# Nanobody substitutions against a Paenibacillus ATPase

The target is an ATPase from Paenibacillus, possibly a single domain of the protein.

Target sequence: MTKQEIVNRLLSLPKEIAVAEESLLQASMQLVSAKEVLQQKEDDLLLGNKIDGKNAEIRAAQMRQNTVSEREILTDNELNLRNEAARLGKCRDELRALQAVSSLLKGDVA

Starting nanobody, numbered sequentially along the chain: QVQLQESGGGLVQAGGSLRLSCTASGRTYRINASGWFRQAPGKDREFVAAINWSGGFIDNAGSVKGRFTISRDNAKNTVYLQMNSLKPEDTAVYYCAAAKFFTRRALEGYDYWGQGTQVTVSS

The predicted pose of the binder on its target:
């Protein structure tokens, strides 16, 4: 990586970090919404007497069967949030590394 | 209200390549996931690939992994499917889909659908 490539990357990284932070917030909001949708579905099933199994184990199985789609979306959004957090972390780690490299090269600027 | 329009389908020889495009219009800020599905004659619609809003999360069906690449250009509100090393078994109508909440493979998670574009791979 040349000095010019380091400079160009350092100039671009703050904007990329801001975009990654916005994407992480968006993923967090999507996860909250997915949790709310699942909770609403569970409440509707219970209030509508759709969960009527003879014991708790059977009722849990009924709940799982009736919420497959909502739980898949929730799980996908949990994974999406993790991936966006990892992306942001990678950008921040890169910035710190290039700042450290720039400090080592400071003698070239004098 | 989101409308999706596919393009780029057609006839291609086995081993060839095609690039499908899906352009979104309307309230595109509501899209948090995009995907491609396909349906061969006499078969159920099946998952091909999905991508999240930022492009940071990509999922591909095993049958197309390494051959197909999903990507996006948010400035153009467009999602692409680059299809390489095409096989006759890839022949299908390809559908673009979009979702308000991030989702991967489940058809039920996608809120908006295009009309489809035919891809035919001859031997």
């Amino acid at each position: 990586m040349t000095k010019q490539e380091i400079v160009n990357r350092l100039l671009s990284l703050p904007k990329e970090i801001a975009v990654a932070e916005e994407s992480l917030l968006q993923a967090s909001m999507q996860l909250v919404s997915a949790k709310e949708v699942l909770q609403q579905k569970e409440d509707d099933l219970l209030l509508g007497n759709k969960i009527d199994g003879k014991n708790a184990e059977i009722r849990a199985a009924q709940m799982r069967q009736n919420t497959v789609s909502e739980r898949e979306i929730l799980t996908d959004n949990e994974l999406n949030l993790r991936n966006e957090a990892a992306r942001l972390g990678k950008c921040r780690d890169e910035l710190r590394a290039l700042q450290a490299v720039s400090s080592l090269l400071k003698g070239d600027v004098a | 209200q989101v409308q999706l329009q596919e393009s780029g389908g057609g006839l291609v020889q086995a081993g060839g390549s095609l690039r499908l495009s899906c352009t979104a219009s309307g309230r595109t800020y509501r899209i948090n996931a995009s995907g491609w599905f396909r349906q061969a004659p006499g078969k159920d619609r099946e998952f091909v690939a999905a991508i999240n809003w930022s492009g940071g999360f990509i999922d591909n069906a095993g049958s197309v992994k390494g051959r197909f690449t999903i990507s996006r250009d948010n400035a153009k509100n467009t999602v692409y499917l680059q299809m390489n090393s095409l096989k006759p078994e890839d022949t299908a109508v390809y559908y673009c889909a979009a979702a308000k909440f991030f989702t991967r493979r489940a058809l039920e998670g996608y809120d908006y659908w295009g009309q489809g574009t035919q891809v035919t791979v001859s031997s």

All structures and binding outcomes given here are computational predictions, and none has been tested by experiment.

## Design 1: F57I

Binder F57, in CDR2, packs against target L79 and N83. It seems from the prediction that F57I, when placed in the parent (the best design so far), is strongly unfavorable to binding. The variant has no reliable bound pose and is dropped. A smaller, β-branched side chain may fit this helical surface less well than a flat ring.

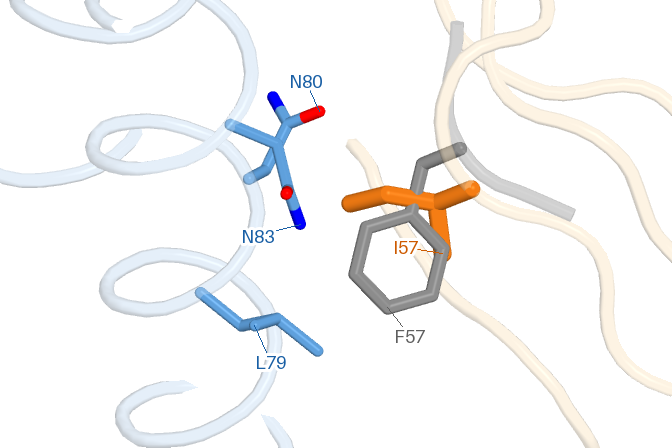
F57I beside target L79, N80 and N83, with the old side chain in gray, the new one in orange and target residues in blue. These views use one predicted model apiece and draw its polar contacts as dashes; the discussion ignores those that don't recur across predictions.

## Design 2: F102T

Binder F102, in CDR3, rests against target D76, N77 and N80, while its backbone hydrogen-bonds to target Q30 and N77. Following F102T, the binder is predicted to bind much less tightly. The model cannot place it with confidence, and the parent stands. Threonine retains the backbone groups, so the ring is probably what seats the loop where they can bond.

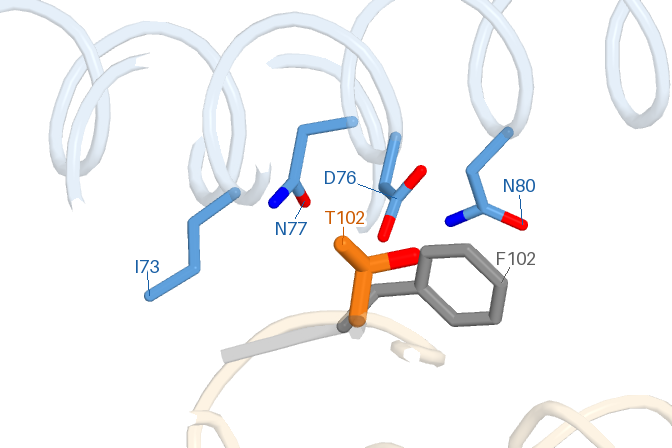
F102T overlaid on the parent's pose, with target I73, D76, N77 and N80.

## Design 3: R104P/E108D

In CDR3, R104 engages target D76 through a salt bridge, packing and a backbone hydrogen bond, and E108 hydrogen-bonds to target S69. Per the model, R104P/E108D probably lowers affinity sharply. No dependable pose emerges, and the pair is discarded. Proline lacks both the positive charge and the backbone NH, and aspartate has a shorter reach than glutamate, but their effects cannot be separated here.

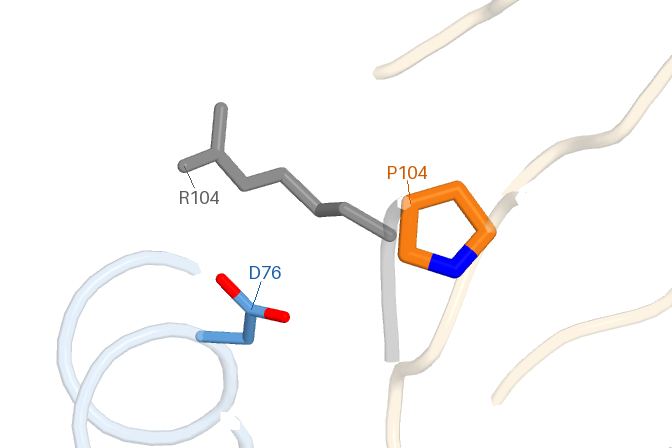
R104P next to target D76.

## Design 4: W53G

Binder W53, in CDR2, lies against target S23 and Q26. The predicted grip of the W53G variant neither tightens nor loosens appreciably, so the parent is retained. G53 makes no persistent contact and binder N32 loses its hydrogen bond to target Q26, while binder F57 gains packing on target N80. Despite its size, the indole appears to contribute little overall.

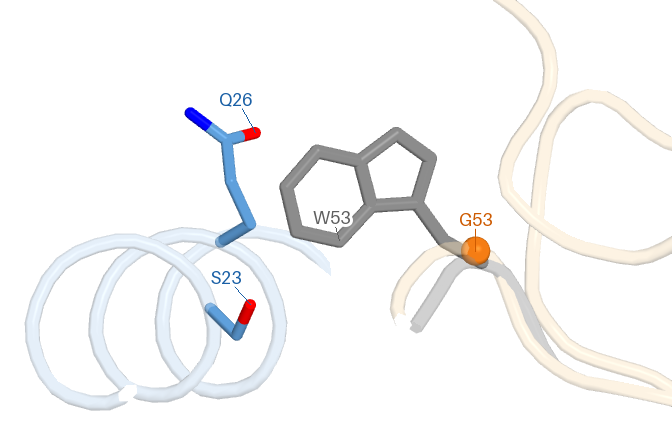
W53G with target S23 and Q26.

## Design 5: K100R

Binder K100, in CDR3, only grazes target Q30. The computed effect of K100R on binding is detrimental, and it is not kept. R100 remains just as marginal to the interface, and neighboring F101 gains packing on target A34 and I73. These contacts do not explain the decline.

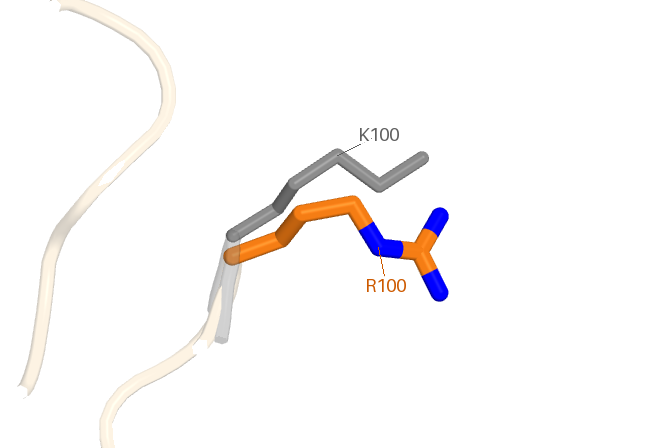
K100R, with no target residue near enough to be drawn.

## Design 6: G56T/E108D

Binder G56, in CDR2, brushes target R87, and binder E108 hydrogen-bonds to target S69. Carrying G56T/E108D, the modelled complex appears less stable than that of the parent. Its pose is uncertain, and neither substitution is adopted. A branched side chain might crowd the CDR2 turn, or the shorter acid might fall short of target S69.

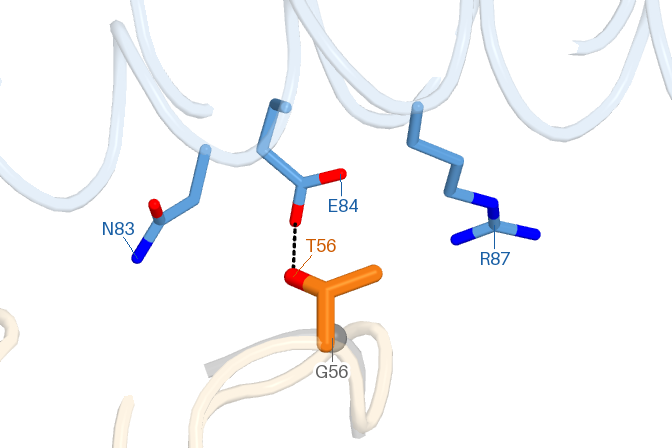
G56T near target N83, E84 and R87.

## Design 7: S54E

Binder S54, in CDR2, hydrogen-bonds to target E84 and R87. In the model, S54E seems highly unfavorable to binding. No well-defined complex results, and serine stays. Although glutamate could in principle pair with target R87, it is probably too long for this site and would bring a negative charge close to target E84.

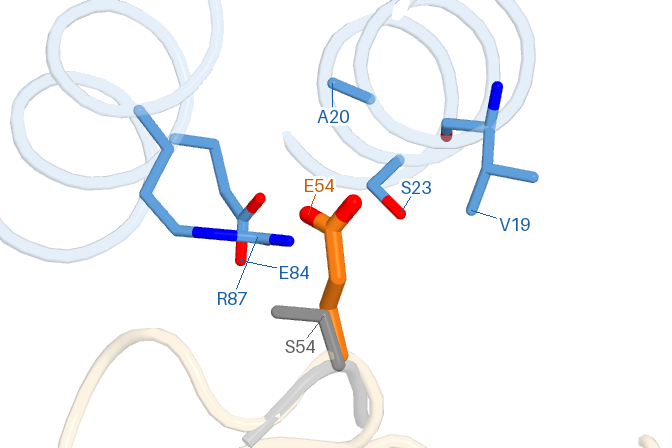
S54E superposed on the parent's pose, with target V19, A20, S23, E84 and R87.

## Design 8: S54H/F57L

These CDR2 substitutions replace the serine that bonds to target E84 and R87 and the ring that covers target L79 and N83. Following S54H/F57L, the binder is expected to bind less tightly. It cannot be positioned reliably and is set aside. Either added bulk at position 54 or loss of the aromatic face at position 57 could be responsible.

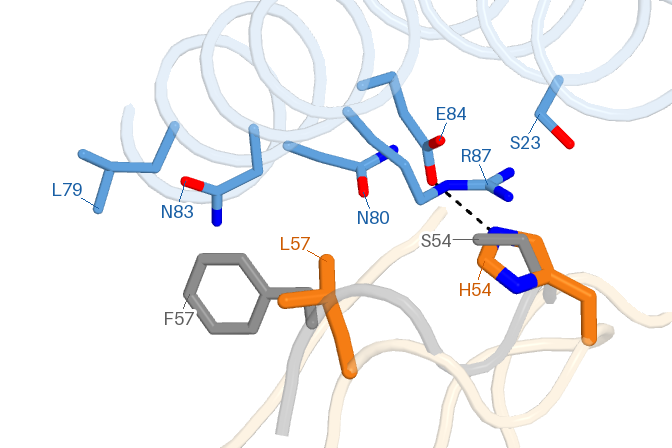
S54H/F57L among target S23, L79, N80, N83, E84 and R87.

## Design 9: F102L

The ring of binder F102 contacts target D76, N77 and N80, and its backbone bonds to target Q30 and N77. Per the model, F102L probably causes a large drop in affinity. The pose is again unresolved, so the parent is unchanged. Since leucine fails as threonine does, hydrophobicity alone seems insufficient, and the size and flatness of the ring likely matter.

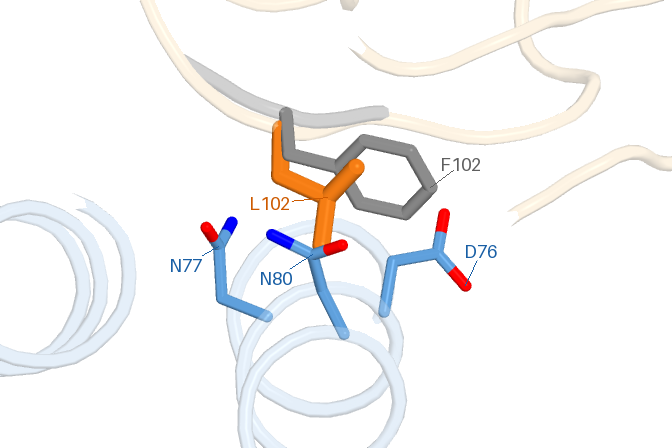
F102L laid over the parent's pose, with target D76, N77 and N80.

## Design 10: S54N

Binder S54 offers a small hydroxyl side chain where CDR2 meets target E84 and R87. With S54N, the modelled grip on the target loosens. The variant lacks a trustworthy pose and is not carried forward. Asparagine can both donate and accept hydrogen bonds, but its larger amide may not fit the geometry that serine satisfies.

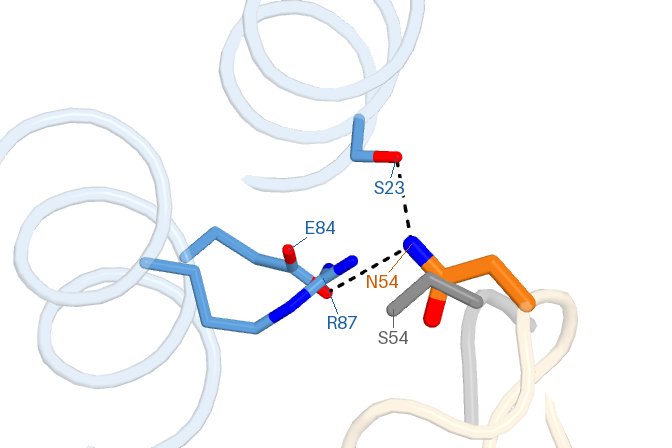
S54N with target S23, E84 and R87.

## Design 11: R104Y

Binder R104 packs on target D76 and holds it by a salt bridge and a backbone hydrogen bond. The predicted effect of R104Y on binding is severely detrimental. No convincing pose is found, and arginine is kept. Tyrosine, unlike proline, preserves the backbone NH, which suggests that the flexible, positively charged side chain is itself important.

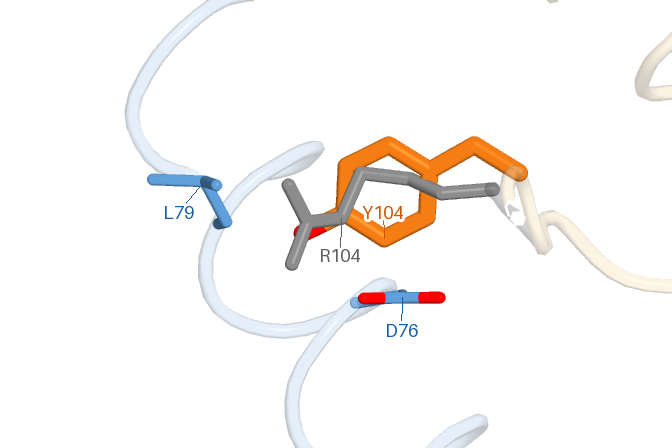
R104Y overlaid on the parent's pose, with target D76 and L79.

## Design 12: A106V

Binder A106, in CDR3, makes only glancing contact with target E72. Carrying A106V, the predicted complex appears more stable, and this design becomes the parent. V106 packs against target E72 and I73, and binder F57 extends its packing to target N80. The added methyl groups probably fill space beside the isoleucine and the aliphatic part of the glutamate.

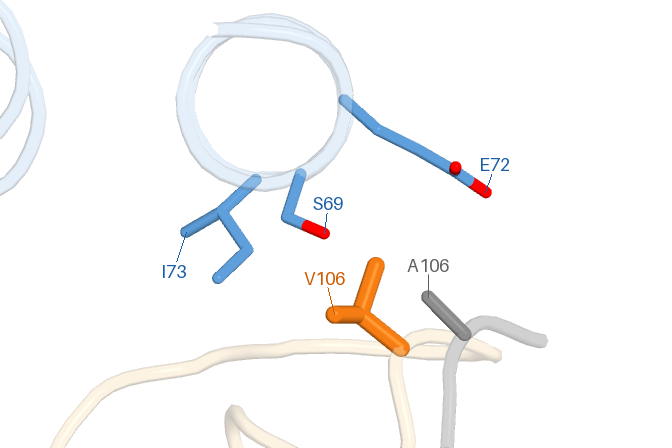
A106V beside target S69, E72 and I73.

## Design 13: F102T/V106N

In CDR3, F102 packs on target D76, N77 and N80, with backbone bonds to target Q30 and N77, while V106 packs on target E72 and I73. Placed in the new parent, F102T/V106N seems very unfavorable to predicted binding. The pair yields no reliable pose and is discarded. F102T alone is already highly damaging in design 2, so little can be inferred about asparagine at position 106.

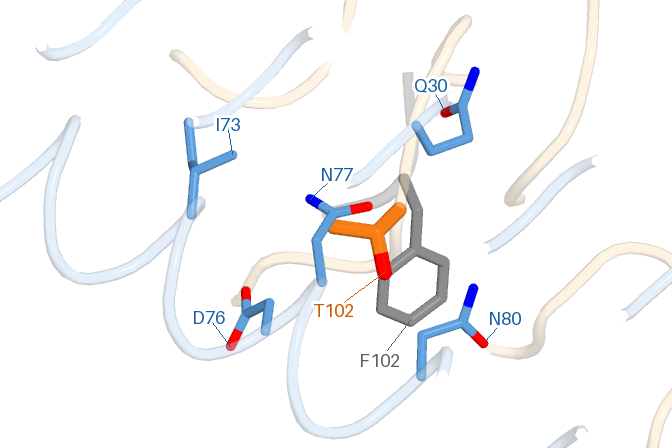
F102T superposed on the parent's pose, with target Q30, I73, D76, N77 and N80.

## Design 14: F57I

In the parent containing V106, binder F57 lies across target L79, N80 and N83. Following F57I, the binder is predicted to bind far less tightly, and phenylalanine is retained. I57 reaches the same target residues, but packing is lost between binder W53 and target S23 and between binder F102 and target N77. The ring may therefore help seat both loops in a way that isoleucine cannot.

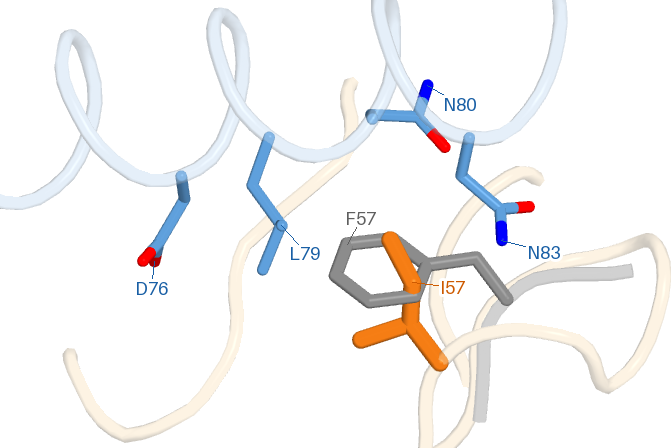
F57I with target D76, L79, N80 and N83.

## Design 15: G56S/K100L

Binder G56 lightly touches target N83 and R87, and binder K100 skims target Q30. Per the model, G56S/K100L probably boosts affinity, and both substitutions enter the parent. S56 hydrogen-bonds to target E84 and packs on target R87, whereas L100 remains peripheral to target Q30. The new hydroxyl is a plausible source of the gain, but removing the lysine may also help, and neither change is tested alone.

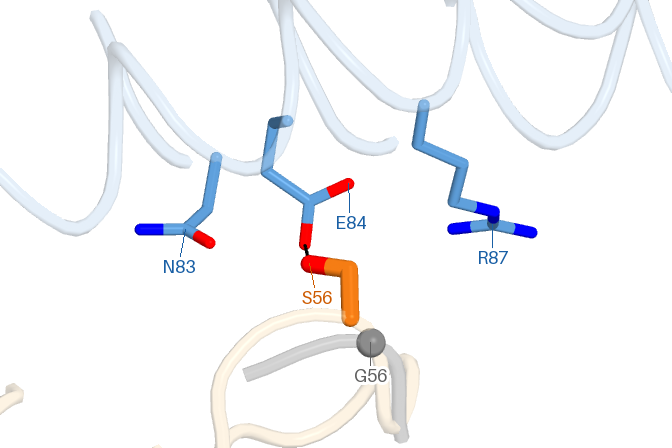
G56S near target N83, E84 and R87.

## Design 16: S54G

Binder S54 now packs on target R87 as well as hydrogen-bonding to target E84 and R87. The computed grip of the S54G variant loosens, so the parent stands. G54 has a backbone bond to target R87 but loses the packing and the bond to target E84. Together with the larger replacements, this suggests that the site needs both small size and a hydroxyl.

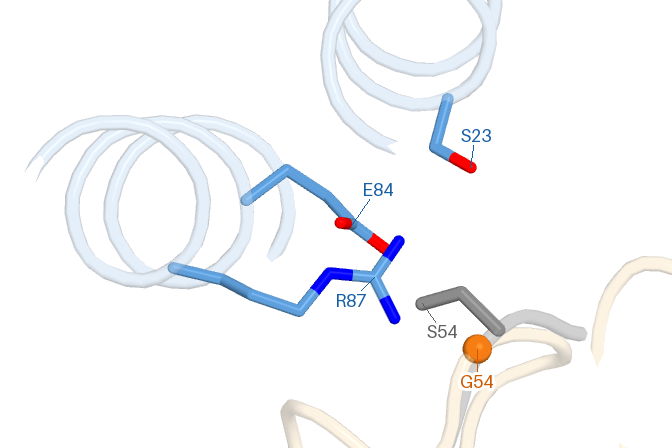
S54G with target S23, E84 and R87.

## Design 17: F101L

Binder F101, in CDR3, packs against target Q30 and S33. The predicted effect of F101L on binding is strongly favorable, and the variant becomes the parent. L101 keeps these partners and also reaches target A34, V37 and I73. Binder W53 gains a hydrogen bond to target S23 and packing on target A27 and Q30. Leucine probably nests in this nonpolar patch better than a rigid ring, letting the binder settle closer.

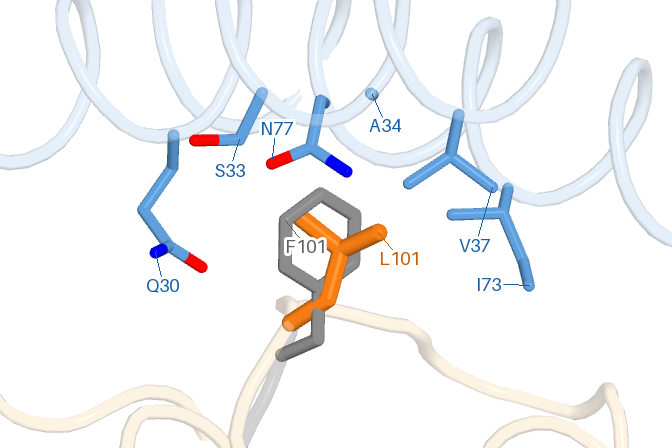
F101L among target Q30, S33, A34, V37, I73 and N77.

## Design 18: W53A

Binder W53 now hydrogen-bonds to target S23 and Q26 and packs on target Q26, A27 and Q30. Carrying W53A, the modelled complex appears about as stable as that of the parent, which is retained. A53 has no lasting contact with the target. As with glycine, the rest of the interface seems able to hold without the indole.

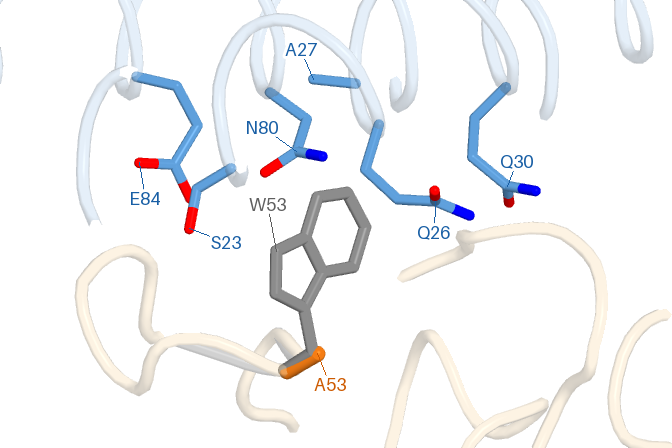
W53A with target S23, Q26, A27, Q30, N80 and E84.

## Design 19: W53R

The parent's W53 spans target S23, Q26, A27 and Q30. In the prediction, W53R seems inconsequential for binding, and it is not adopted. R53 only brushes target Q26, binder N32 loses its hydrogen bond to that residue, and binder L101 no longer packs on target V37. The contacts do not explain why these losses cost so little.

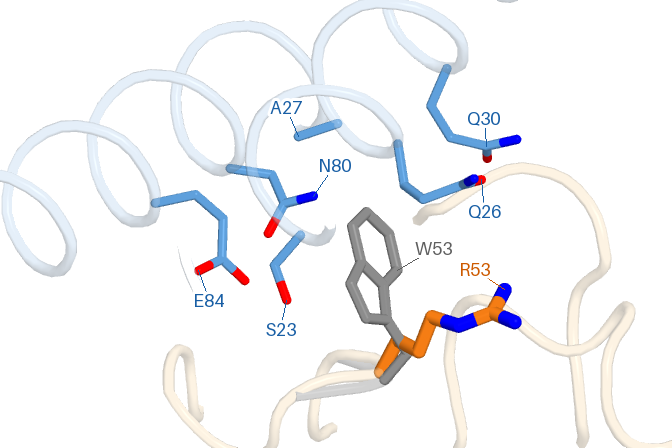
W53R with target S23, Q26, A27, Q30, N80 and E84.

## Final design and target preferences

The best design overall is design 17, which carries G56S/K100L/F101L/A106V. It has a confidently modelled interface and is predicted to bind much better than the starting nanobody.

Final sequence: QVQLQESGGGLVQAGGSLRLSCTASGRTYRINASGWFRQAPGKDREFVAAINWSGSFIDNAGSVKGRFTISRDNAKNTVYLQMNSLKPEDTAVYYCAAALLFTRRVLEGYDYWGQGTQVTVSS

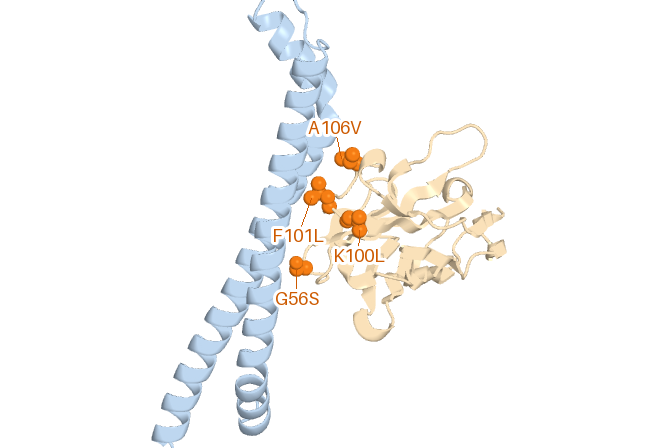
The whole final complex, with the target in pale blue, the binder in pale orange and side chains that differ from the start as orange spheres.

The predictions favor a binder that grips the target's helices mainly through CDR3 and CDR2. In CDR3, they favor phenylalanine at position 102 against target D76, N77 and N80, and arginine at position 104 paired with target D76, to which binder T103 also hydrogen-bonds. On either side, aliphatic residues suit the surface around target I73. Leucine at position 101, which also covers target A34 and V37, gives the largest predicted gain, and valine at position 106 outperforms alanine.

In CDR2, the predictions favor phenylalanine at position 57 over target L79, N80 and N83, and serine at position 54 facing target E84. Serine at position 56 also bonds to target E84, although its benefit is seen only together with leucine at position 100. Binder N32 and N52 add hydrogen bonds but are never varied. Position 53 tolerates glycine, alanine and arginine, showing that extensive contact need not make a residue important.

The changes to avoid, according to the predictions, are replacing the ring at position 57 or 102 with a smaller side chain, giving up the arginine at position 104, enlarging or removing the side chain at position 54, and placing arginine at position 100. E108D appears only in unfavorable pairs, so its own effect remains unknown.